Substitutions in a minibinder against a universal stress protein

A tryptophan, the only one in the target, sits on a helix in the site considered here, which also offers a run of largely nonpolar residues and several charged ones. The target is a universal stress protein from a Chromatiales bacterium, and the binder is a 72-residue miniprotein with three helices. All structures and binding effects described here are computed predictions, and none has been measured.

Target sequence: MTTDIPPYKKIVVAIDFSTSSKQVAARALDIAGRNSAEITLLHAVEYLSPLAFGDELIPSPDWLLVEEQLLKQGESSLLAFAKEMGMDEATRVVPYGPPSHEIVAAAKEKSADLIIMGAHGRRGLQRLLGSTASSVINHATCDVLAVRLES

Starting binder: MSREEIIELERQVFEEFDAEDRKLLIFFIMLQIIRGVDYEKMPPEDQEVYDELMDKVEEKLMKKIEELEAQQ

This is the structural model for those sequences.
């Protein structure tokens, strides 16, 4: 016994369905298995509500129904992803809002001690961190693992 | 934050964009809602423009959230 660093117990795994998402999930499964940690899968639905446009769009009574459909679609996509990765038993969270805010908020709500996410998101492999990952690292109060796509 | 609070911040952020970016934001949202064109079906050129705009939206939203939290 050389150190008293406790194992990770609660991990939030952020999925954006990019080309790196399978590698993110695989890393999370490996770390969770080694630590006997719980996984929460998170996908933030990122979209700008038509209600935000004010007078520039003709109002429709169905805007809230469209948002509900997008959230249900995100839930279905995350469930399908979880099944593909063998993560059916993981808790799934599909909030609406800016991804970095929702990732940090979920980590706080779940008392997560680790966030696992992709380093670059949908904009491909850049030499610098993507904006979401950079913001999560700056605002999180727990450890953050940014997974790079090897290619 | 509640859904209504996020929408109000989105409205403030939308007002910060210039006229060209506002038209592009409206264009992409209407593609999703009316045409059912999700991100995966967009041409790569449109995906790139969309991603750049939504990065700006996220950045601006985070600044407003930070401002609200600092007032508490």
């Amino acid at each position: 016994m050389t150190t008293d660093i406790p194992p990770y117990k609660k991990i939030v795994v952020a999925i954006d369905f990019s080309t790196s998402s399978k590698q993110v999930a695989a890393r999370a499964l490996d770390i969770a298995g080694r630590n006997s940690a719980e996984i929460t899968l998170l996908h933030a639905v990122e979209y700008l509500s038509p209600l935000a446009f004010g007078d520039e769009l003709i109002p429709s009574p169905d805007w809230l129904l469209v948002e509900e459909q997008l959230l249900k679609q995100g839930e279905s996509s995350l469930l399908a992803f979880a099944k593909e990765m063998g993560m059916d038993e993981a808790t799934r969270v599909v909030p609406y809002g800016p991804p970095s805010h929702e990732i940090v908020a979920a980590a706080k709500e779940k008392s997560a001690d680790l966030i696992i996410m992709g380093a670059h998101g949908r904009r491909g492999l850049q030499r610098l961190l993507g904006s979401t990952a950079s913001s999560v690292i700056n605002h999180a109060t727990c450890d953050v693992l940014a997974v790079r796509l090897e290619s | 934050m509640s859904r209504e609070e996020i929408i109000e911040l989105e409205r403030q952020v939308f007002e910060e964009f210039d006229a060209e970016d506002r038209k592009l934001l409206i264009f992409f949202i209407m593609l999703q809602i009316i045409r059912g064109v999700d991100y995966e079906k967009m041409p790569p050129e449109d995906q790139e423009v969309y991603d750049e705009l939504m990065d700006k939206v996220e950045e601006k939203l985070m600044k407003k959230i930070e401002e609200l939290e600092a007032q508490q």

Each mutant is made from and compared with the baseline, the best design so far. Substitutions are always in the binder.

1. What does E58->N, in helix 3, do? Result: Predicted binding is about the same, and the baseline stays. E58 hydrogen-bonds to target S100 and T132 and touches P99, but lies near the negative charge of target E46. Asparagine touches only target P98, so relief from repulsion may offset the lost bonds.

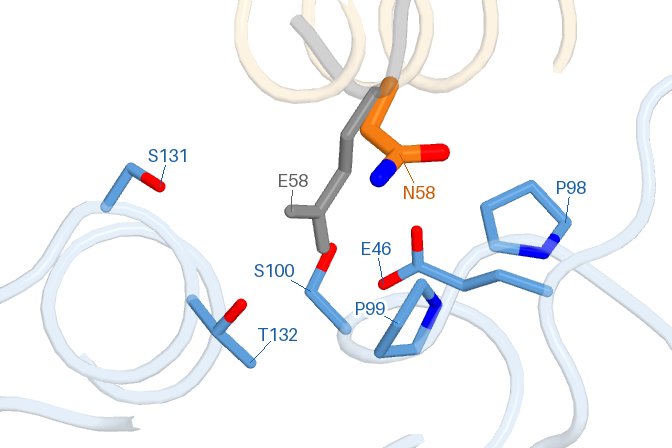
E58->N, with the old side chain gray, the new one orange, and target residues including E46, P98, S100 and T132 blue. Only one of the repeated predictions is pictured each time, with dashes for its possible hydrogen bonds; a bond that most other predictions lack is treated as absent in the text.

2. What about E58->P at the same position? Result: Predicted binding is far weaker, so E58 remains. The mutant cannot be placed reliably on the target. Proline lacks a backbone amide hydrogen and may disrupt helix 3.

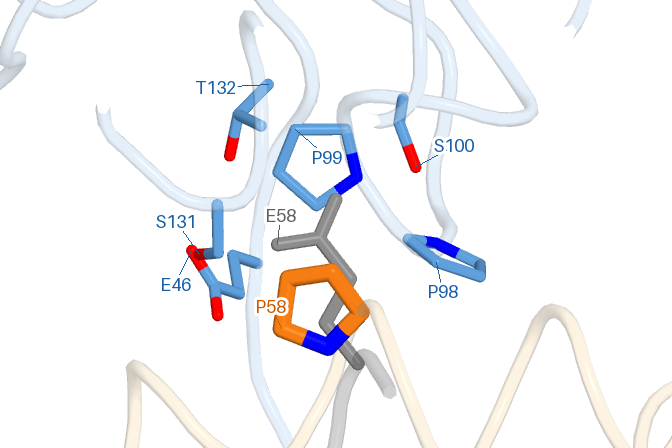
E58->P, laid onto the earlier design's pose, near target E46, S100 and T132.

3. How does I33->F, in helix 2, fare? Result: The mutant is predicted to bind more tightly and becomes the baseline. Isoleucine meets target P50, W63 and V66, while phenylalanine also reaches Y47, E67 and L70. The larger ring probably fills this mostly nonpolar patch better, although binder E10 loses its contacts with target L48 and S49.

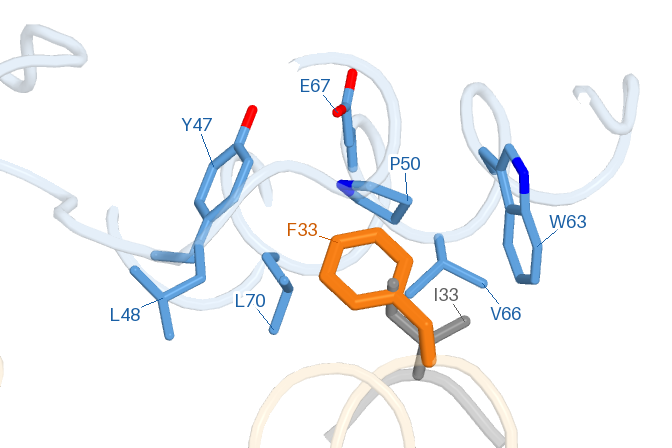
I33->F among target Y47, P50, W63, V66, E67 and L70.

4. What follows from pairing I7->L in helix 1 with E58->H? Result: The pair is expected to hurt and is dropped. Leucine keeps target L51 but loses S49 and A52. Histidine rests against target P98 and P99 without glutamate's hydrogen bonds to S100 and T132. Asparagine lost those bonds at no clear cost, so they may not be the cause, and neither substitution can be singled out.

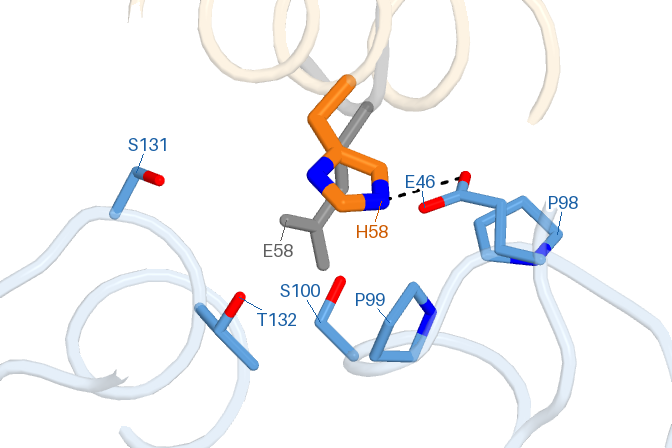
E58->H beside target P98, P99, S100 and T132.

5. What is the effect of F33->P? Result: Predicted binding is weaker, and F33 stays. Proline has no lasting contact with the patch around target W63 that the ring covered. Binder E10 regains target L48 and S49, apparently too little to compensate.

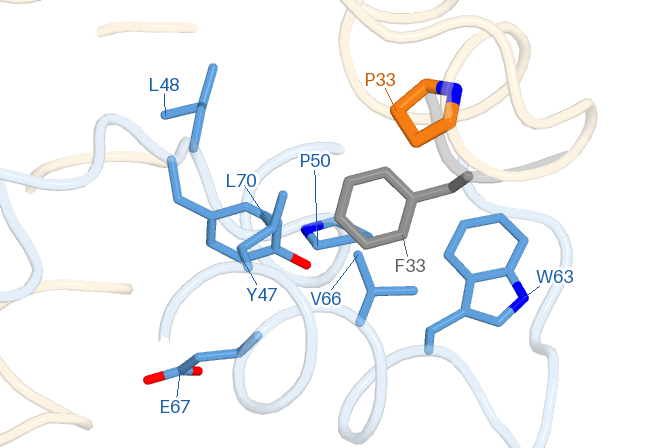
F33->P with target Y47, P50, W63 and V66.

6. How do R3->I in helix 1 and E52->S in helix 3 fare together? Result: This mutant is predicted to bind more weakly and is set aside. Isoleucine still touches target Y96 but cannot form arginine's salt bridge with target E67. Binder position 52 only grazes target R123 either way. The lost bridge is one possible cause, though the two effects are not separated.

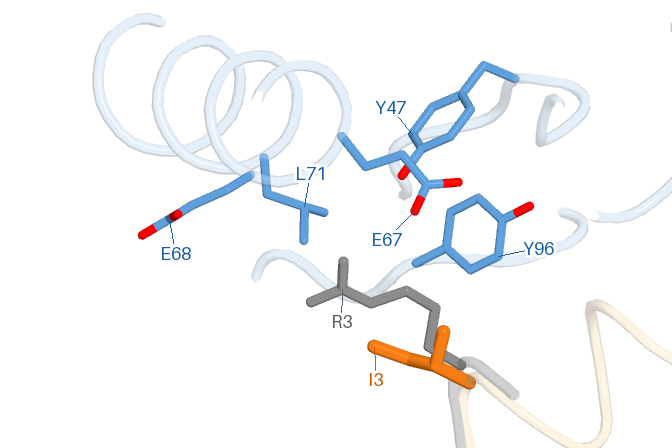
R3->I near target Y47, E67 and Y96.

7. What comes of E10->Q in helix 1 with I34->G in helix 2? Result: The pair is expected to help, and both enter the baseline. Glutamine keeps the hydrogen bond to target Y96, adds others to the backbone of Y47 and S49, and touches L48. Unlike glutamate, its amide can donate hydrogen bonds, which plausibly suits exposed backbone. Glycine gives up isoleucine's contact with target W63. Neither substitution can take the credit alone.

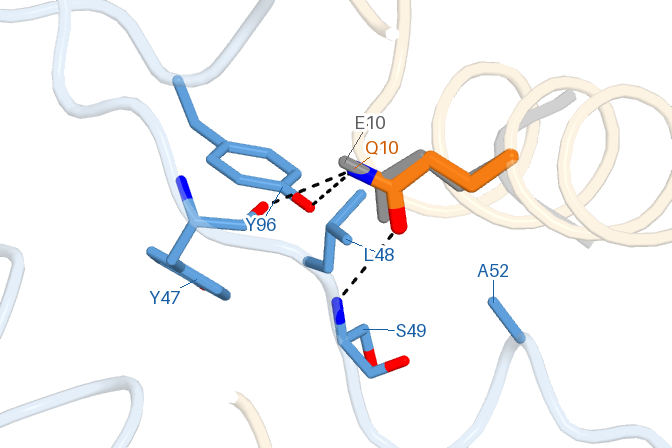
E10->Q with target Y47, L48, S49 and Y96.

8. What happens with M1->L at the N-terminus and I7->W? Result: Predicted binding is much weaker, and neither is kept. Leucine loses methionine's contact with target H101. Tryptophan stays against target S49 and L51 and hydrogen-bonds to S49, but loses A52. Its bulk may fit poorly, the H101 contact may matter, or both.

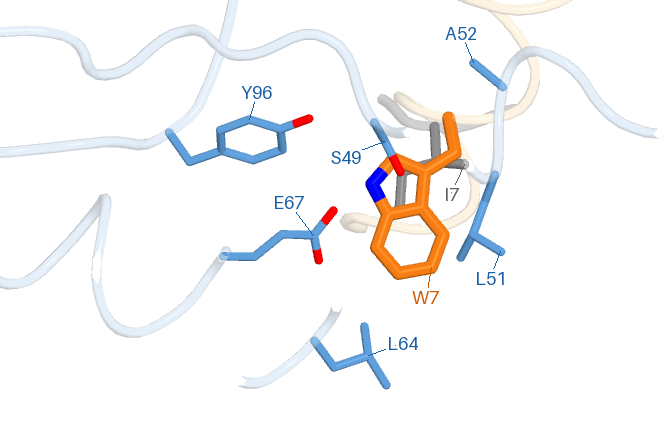
I7->W beside target S49, L51 and A52.

9. How does I65->T, in helix 3, compare? Result: It is expected to hurt greatly, so I65 stays. Isoleucine lies against target H101, whereas threonine hydrogen-bonds to it. Binder M1 also loses H101, and binder Q10 loses its bond to target Y96. Nonpolar cover of the histidine ring seems worth more here than a polar bond, which must compete with water.

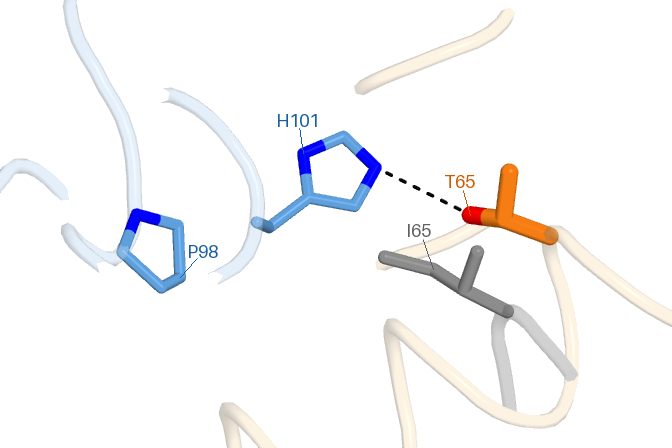
I65->T with target P98 and H101.

10. What does R3->H do? Result: Predicted binding is essentially unchanged, and the baseline keeps R3. Histidine stays against target Y96 and trades the salt bridge with E67 for a hydrogen bond to Y47. The bridge thus looks replaceable, perhaps provided another polar contact takes over, which isoleucine could not offer.

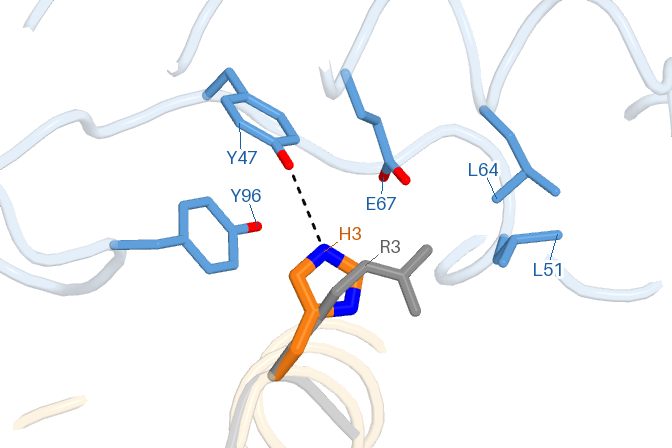
R3->H near target Y47, E67 and Y96.

11. What about reversing a charge with E69->K, late in helix 3? Result: The mutant is predicted to bind more weakly and is discarded. Both side chains merely brush target H101, and binder M54 gains a contact with target Y47. The contacts do not explain this outcome.

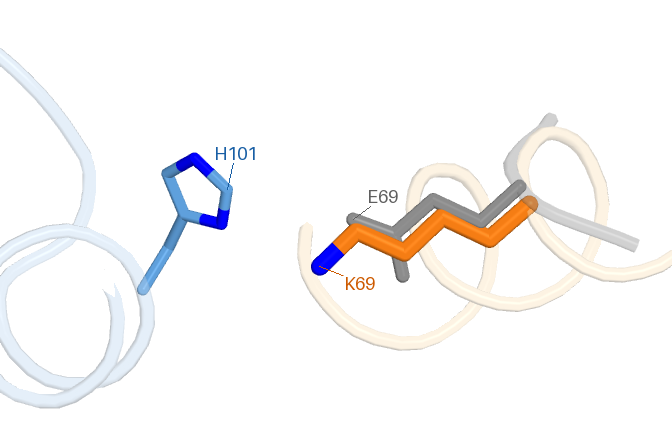
E69->K beside target H101.

12. How does F33->G fare? Result: Predicted binding is far weaker, and F33 is retained. Glycine leaves the ring's patch nearly empty, with only faint contact to target W63 and V66. The salt bridge from binder D51 to target R122 also disappears. Lost nonpolar contact is the likely cause, possibly with a looser helix.

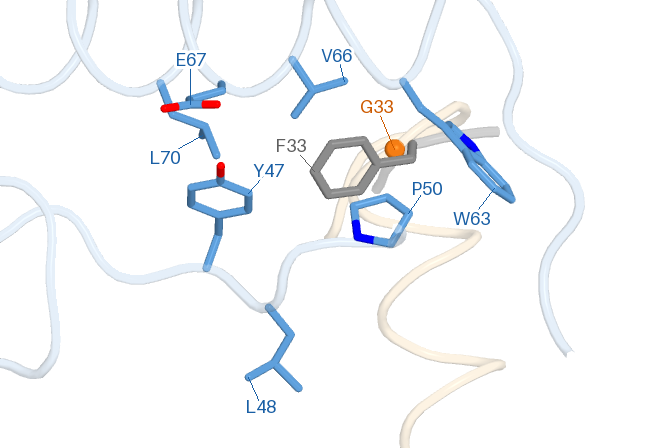
F33->G among target Y47, P50, W63, V66 and L70.

13. What is the effect of I29->V, in helix 2? Result: Predicted binding is stronger, making this the new baseline. Valine touches target L48, P50 and F53 just as isoleucine does. Binder L25 gains target F53, and binder M62 gains target S100. The smaller side chain may let the binder settle better, though its own contacts show no difference.

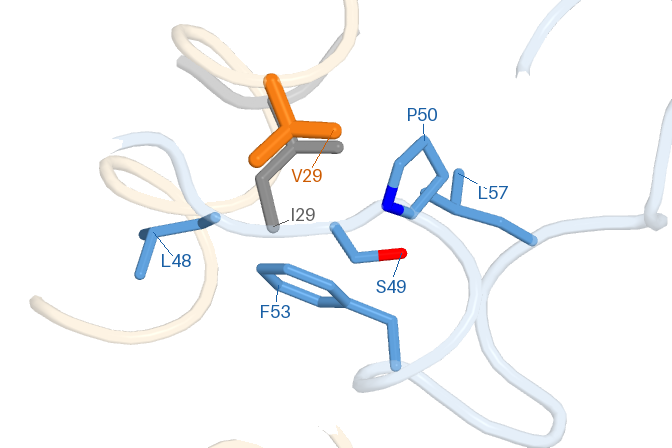
I29->V with target L48, P50 and F53.

14. What happens with F33->W? Result: It is expected to hurt, so phenylalanine stays. Tryptophan meets the same target residues and adds a hydrogen bond to the backbone of L48, but binder M62 loses target S100 and H139. The bigger ring may shift the binder, with a cost elsewhere in the interface.

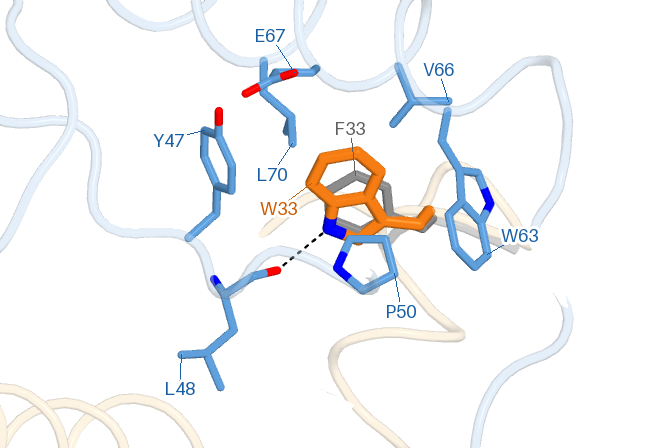
F33->W among target Y47, L48, P50, W63 and V66.

15. How do F14->V in helix 1 and D38->E in the loop after helix 2 compare? Result: The mutant is predicted to bind more tightly, and both are carried forward. Phenylalanine touches only target F53, while valine also meets L48 and A52. Glutamate keeps aspartate's hydrogen bond to target Q73 and lies against that residue too. Binder R22 gains target F53 and a salt bridge with E56. A closer fit at either position could be responsible.

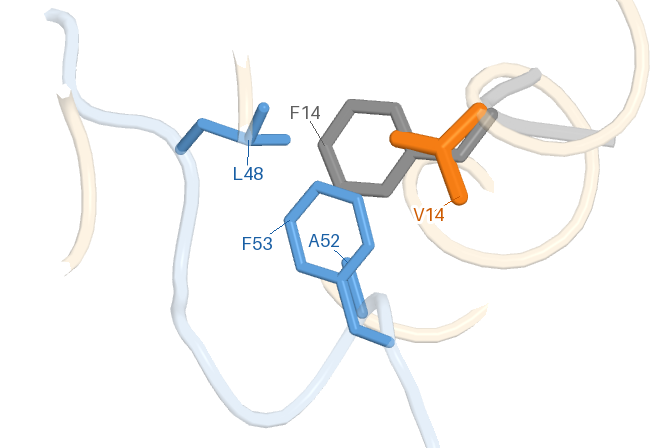
F14->V beside target L48, A52 and F53.

16. What does Q10->H do? Result: Predicted binding is weaker, and Q10 remains. Histidine keeps target L48 and the bond to the S49 backbone, but loses the bonds to the Y47 backbone and Y96. A rigid ring probably cannot reach all the partners of the flexible glutamine.

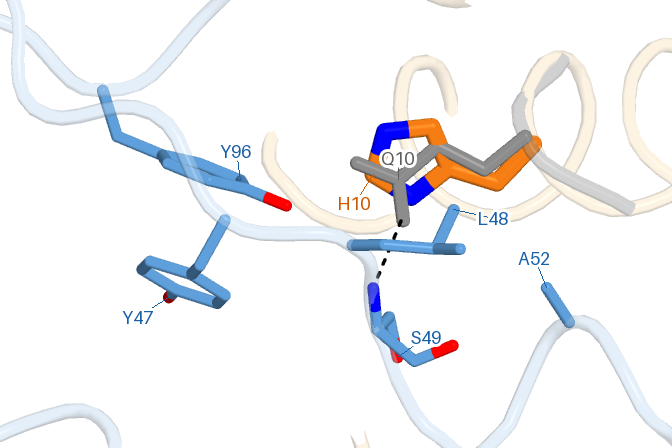
Q10->H with target Y47, L48, S49 and Y96.

17. What follows from V29->S with Y39->H in the loop? Result: The pair is expected to hurt badly and is not kept. Serine replaces valine's nonpolar contacts with target L48, P50 and F53 by a hydrogen bond to the L48 backbone. Histidine hardly reaches target R122, on which tyrosine rests. A hydroxyl likely suits the oily patch poorly, but either substitution may contribute.

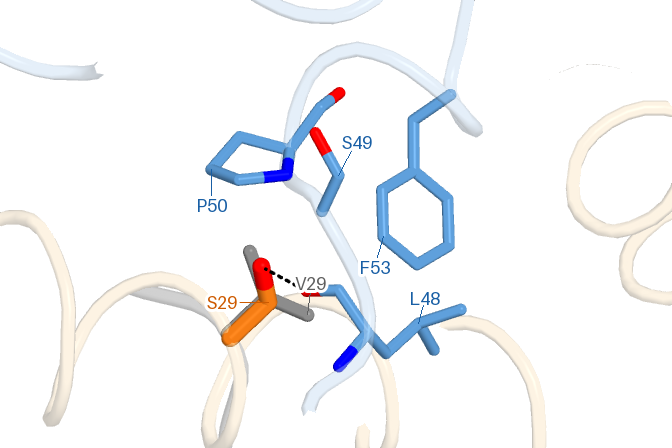
V29->S near target L48, P50 and F53.

18. How does L25->V, in helix 2, fare? Result: This mutant is predicted to bind more weakly, so L25 stays. Both side chains touch target L48 and F53, and binder V57 gains L48, leaving no clear explanation in the contacts. The shorter valine may fill the space less well or favor the helix less.

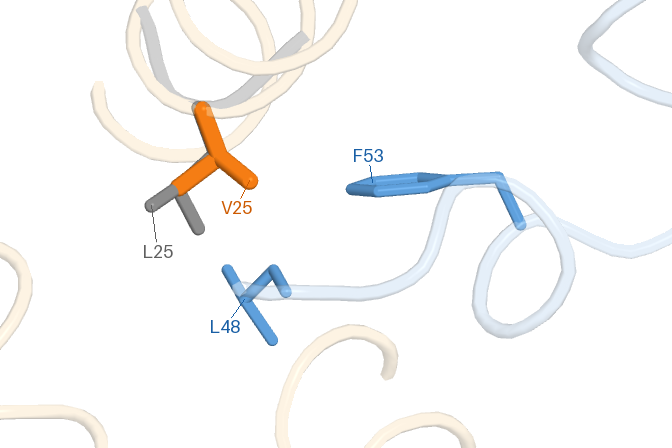
L25->V beside target L48 and F53.

The best design is mutant 15, which carries E10->Q, F14->V, I29->V, I33->F, I34->G and D38->E. Its predicted binding is far stronger than that of the starting binder, and its interface is modelled with confidence.

Final binder: MSREEIIELQRQVVEEFDAEDRKLLIFFVMLQFGRGVEYEKMPPEDQEVYDELMDKVEEKLMKKIEELEAQQ

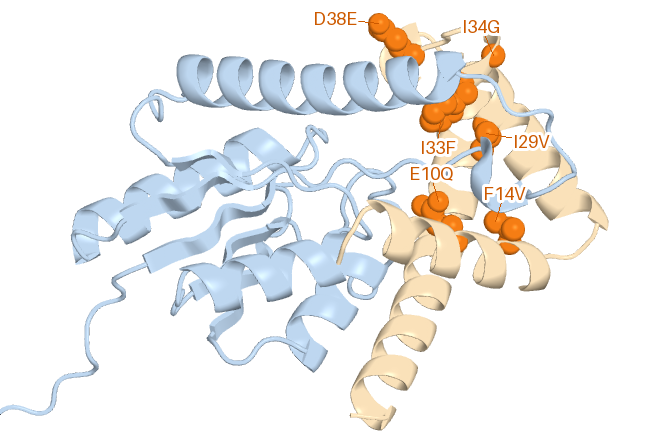
The final complex, with the target pale blue, the binder pale orange and the side chains that differ from the start as orange spheres.

For this target, the predictions favor a nonpolar core of carefully sized side chains. Binder position 33 does best with phenylalanine against the patch around target W63. Position 29 favors valine and position 25 leucine, both against target L48 and F53. Position 65 favors isoleucine over threonine against target H101. Among polar contacts, glutamine at binder position 10 suits target Y96 and the backbone of Y47 and S49. Binder V14, G34 and E38 are supported only as members of pairs, while positions 3 and 58 tolerate histidine and asparagine, respectively.

The predictions argue against proline at binder positions 33 and 58, glycine or tryptophan at 33, histidine at 10 and lysine at 69. They also disfavor giving up a snug nonpolar contact just to gain a hydrogen bond.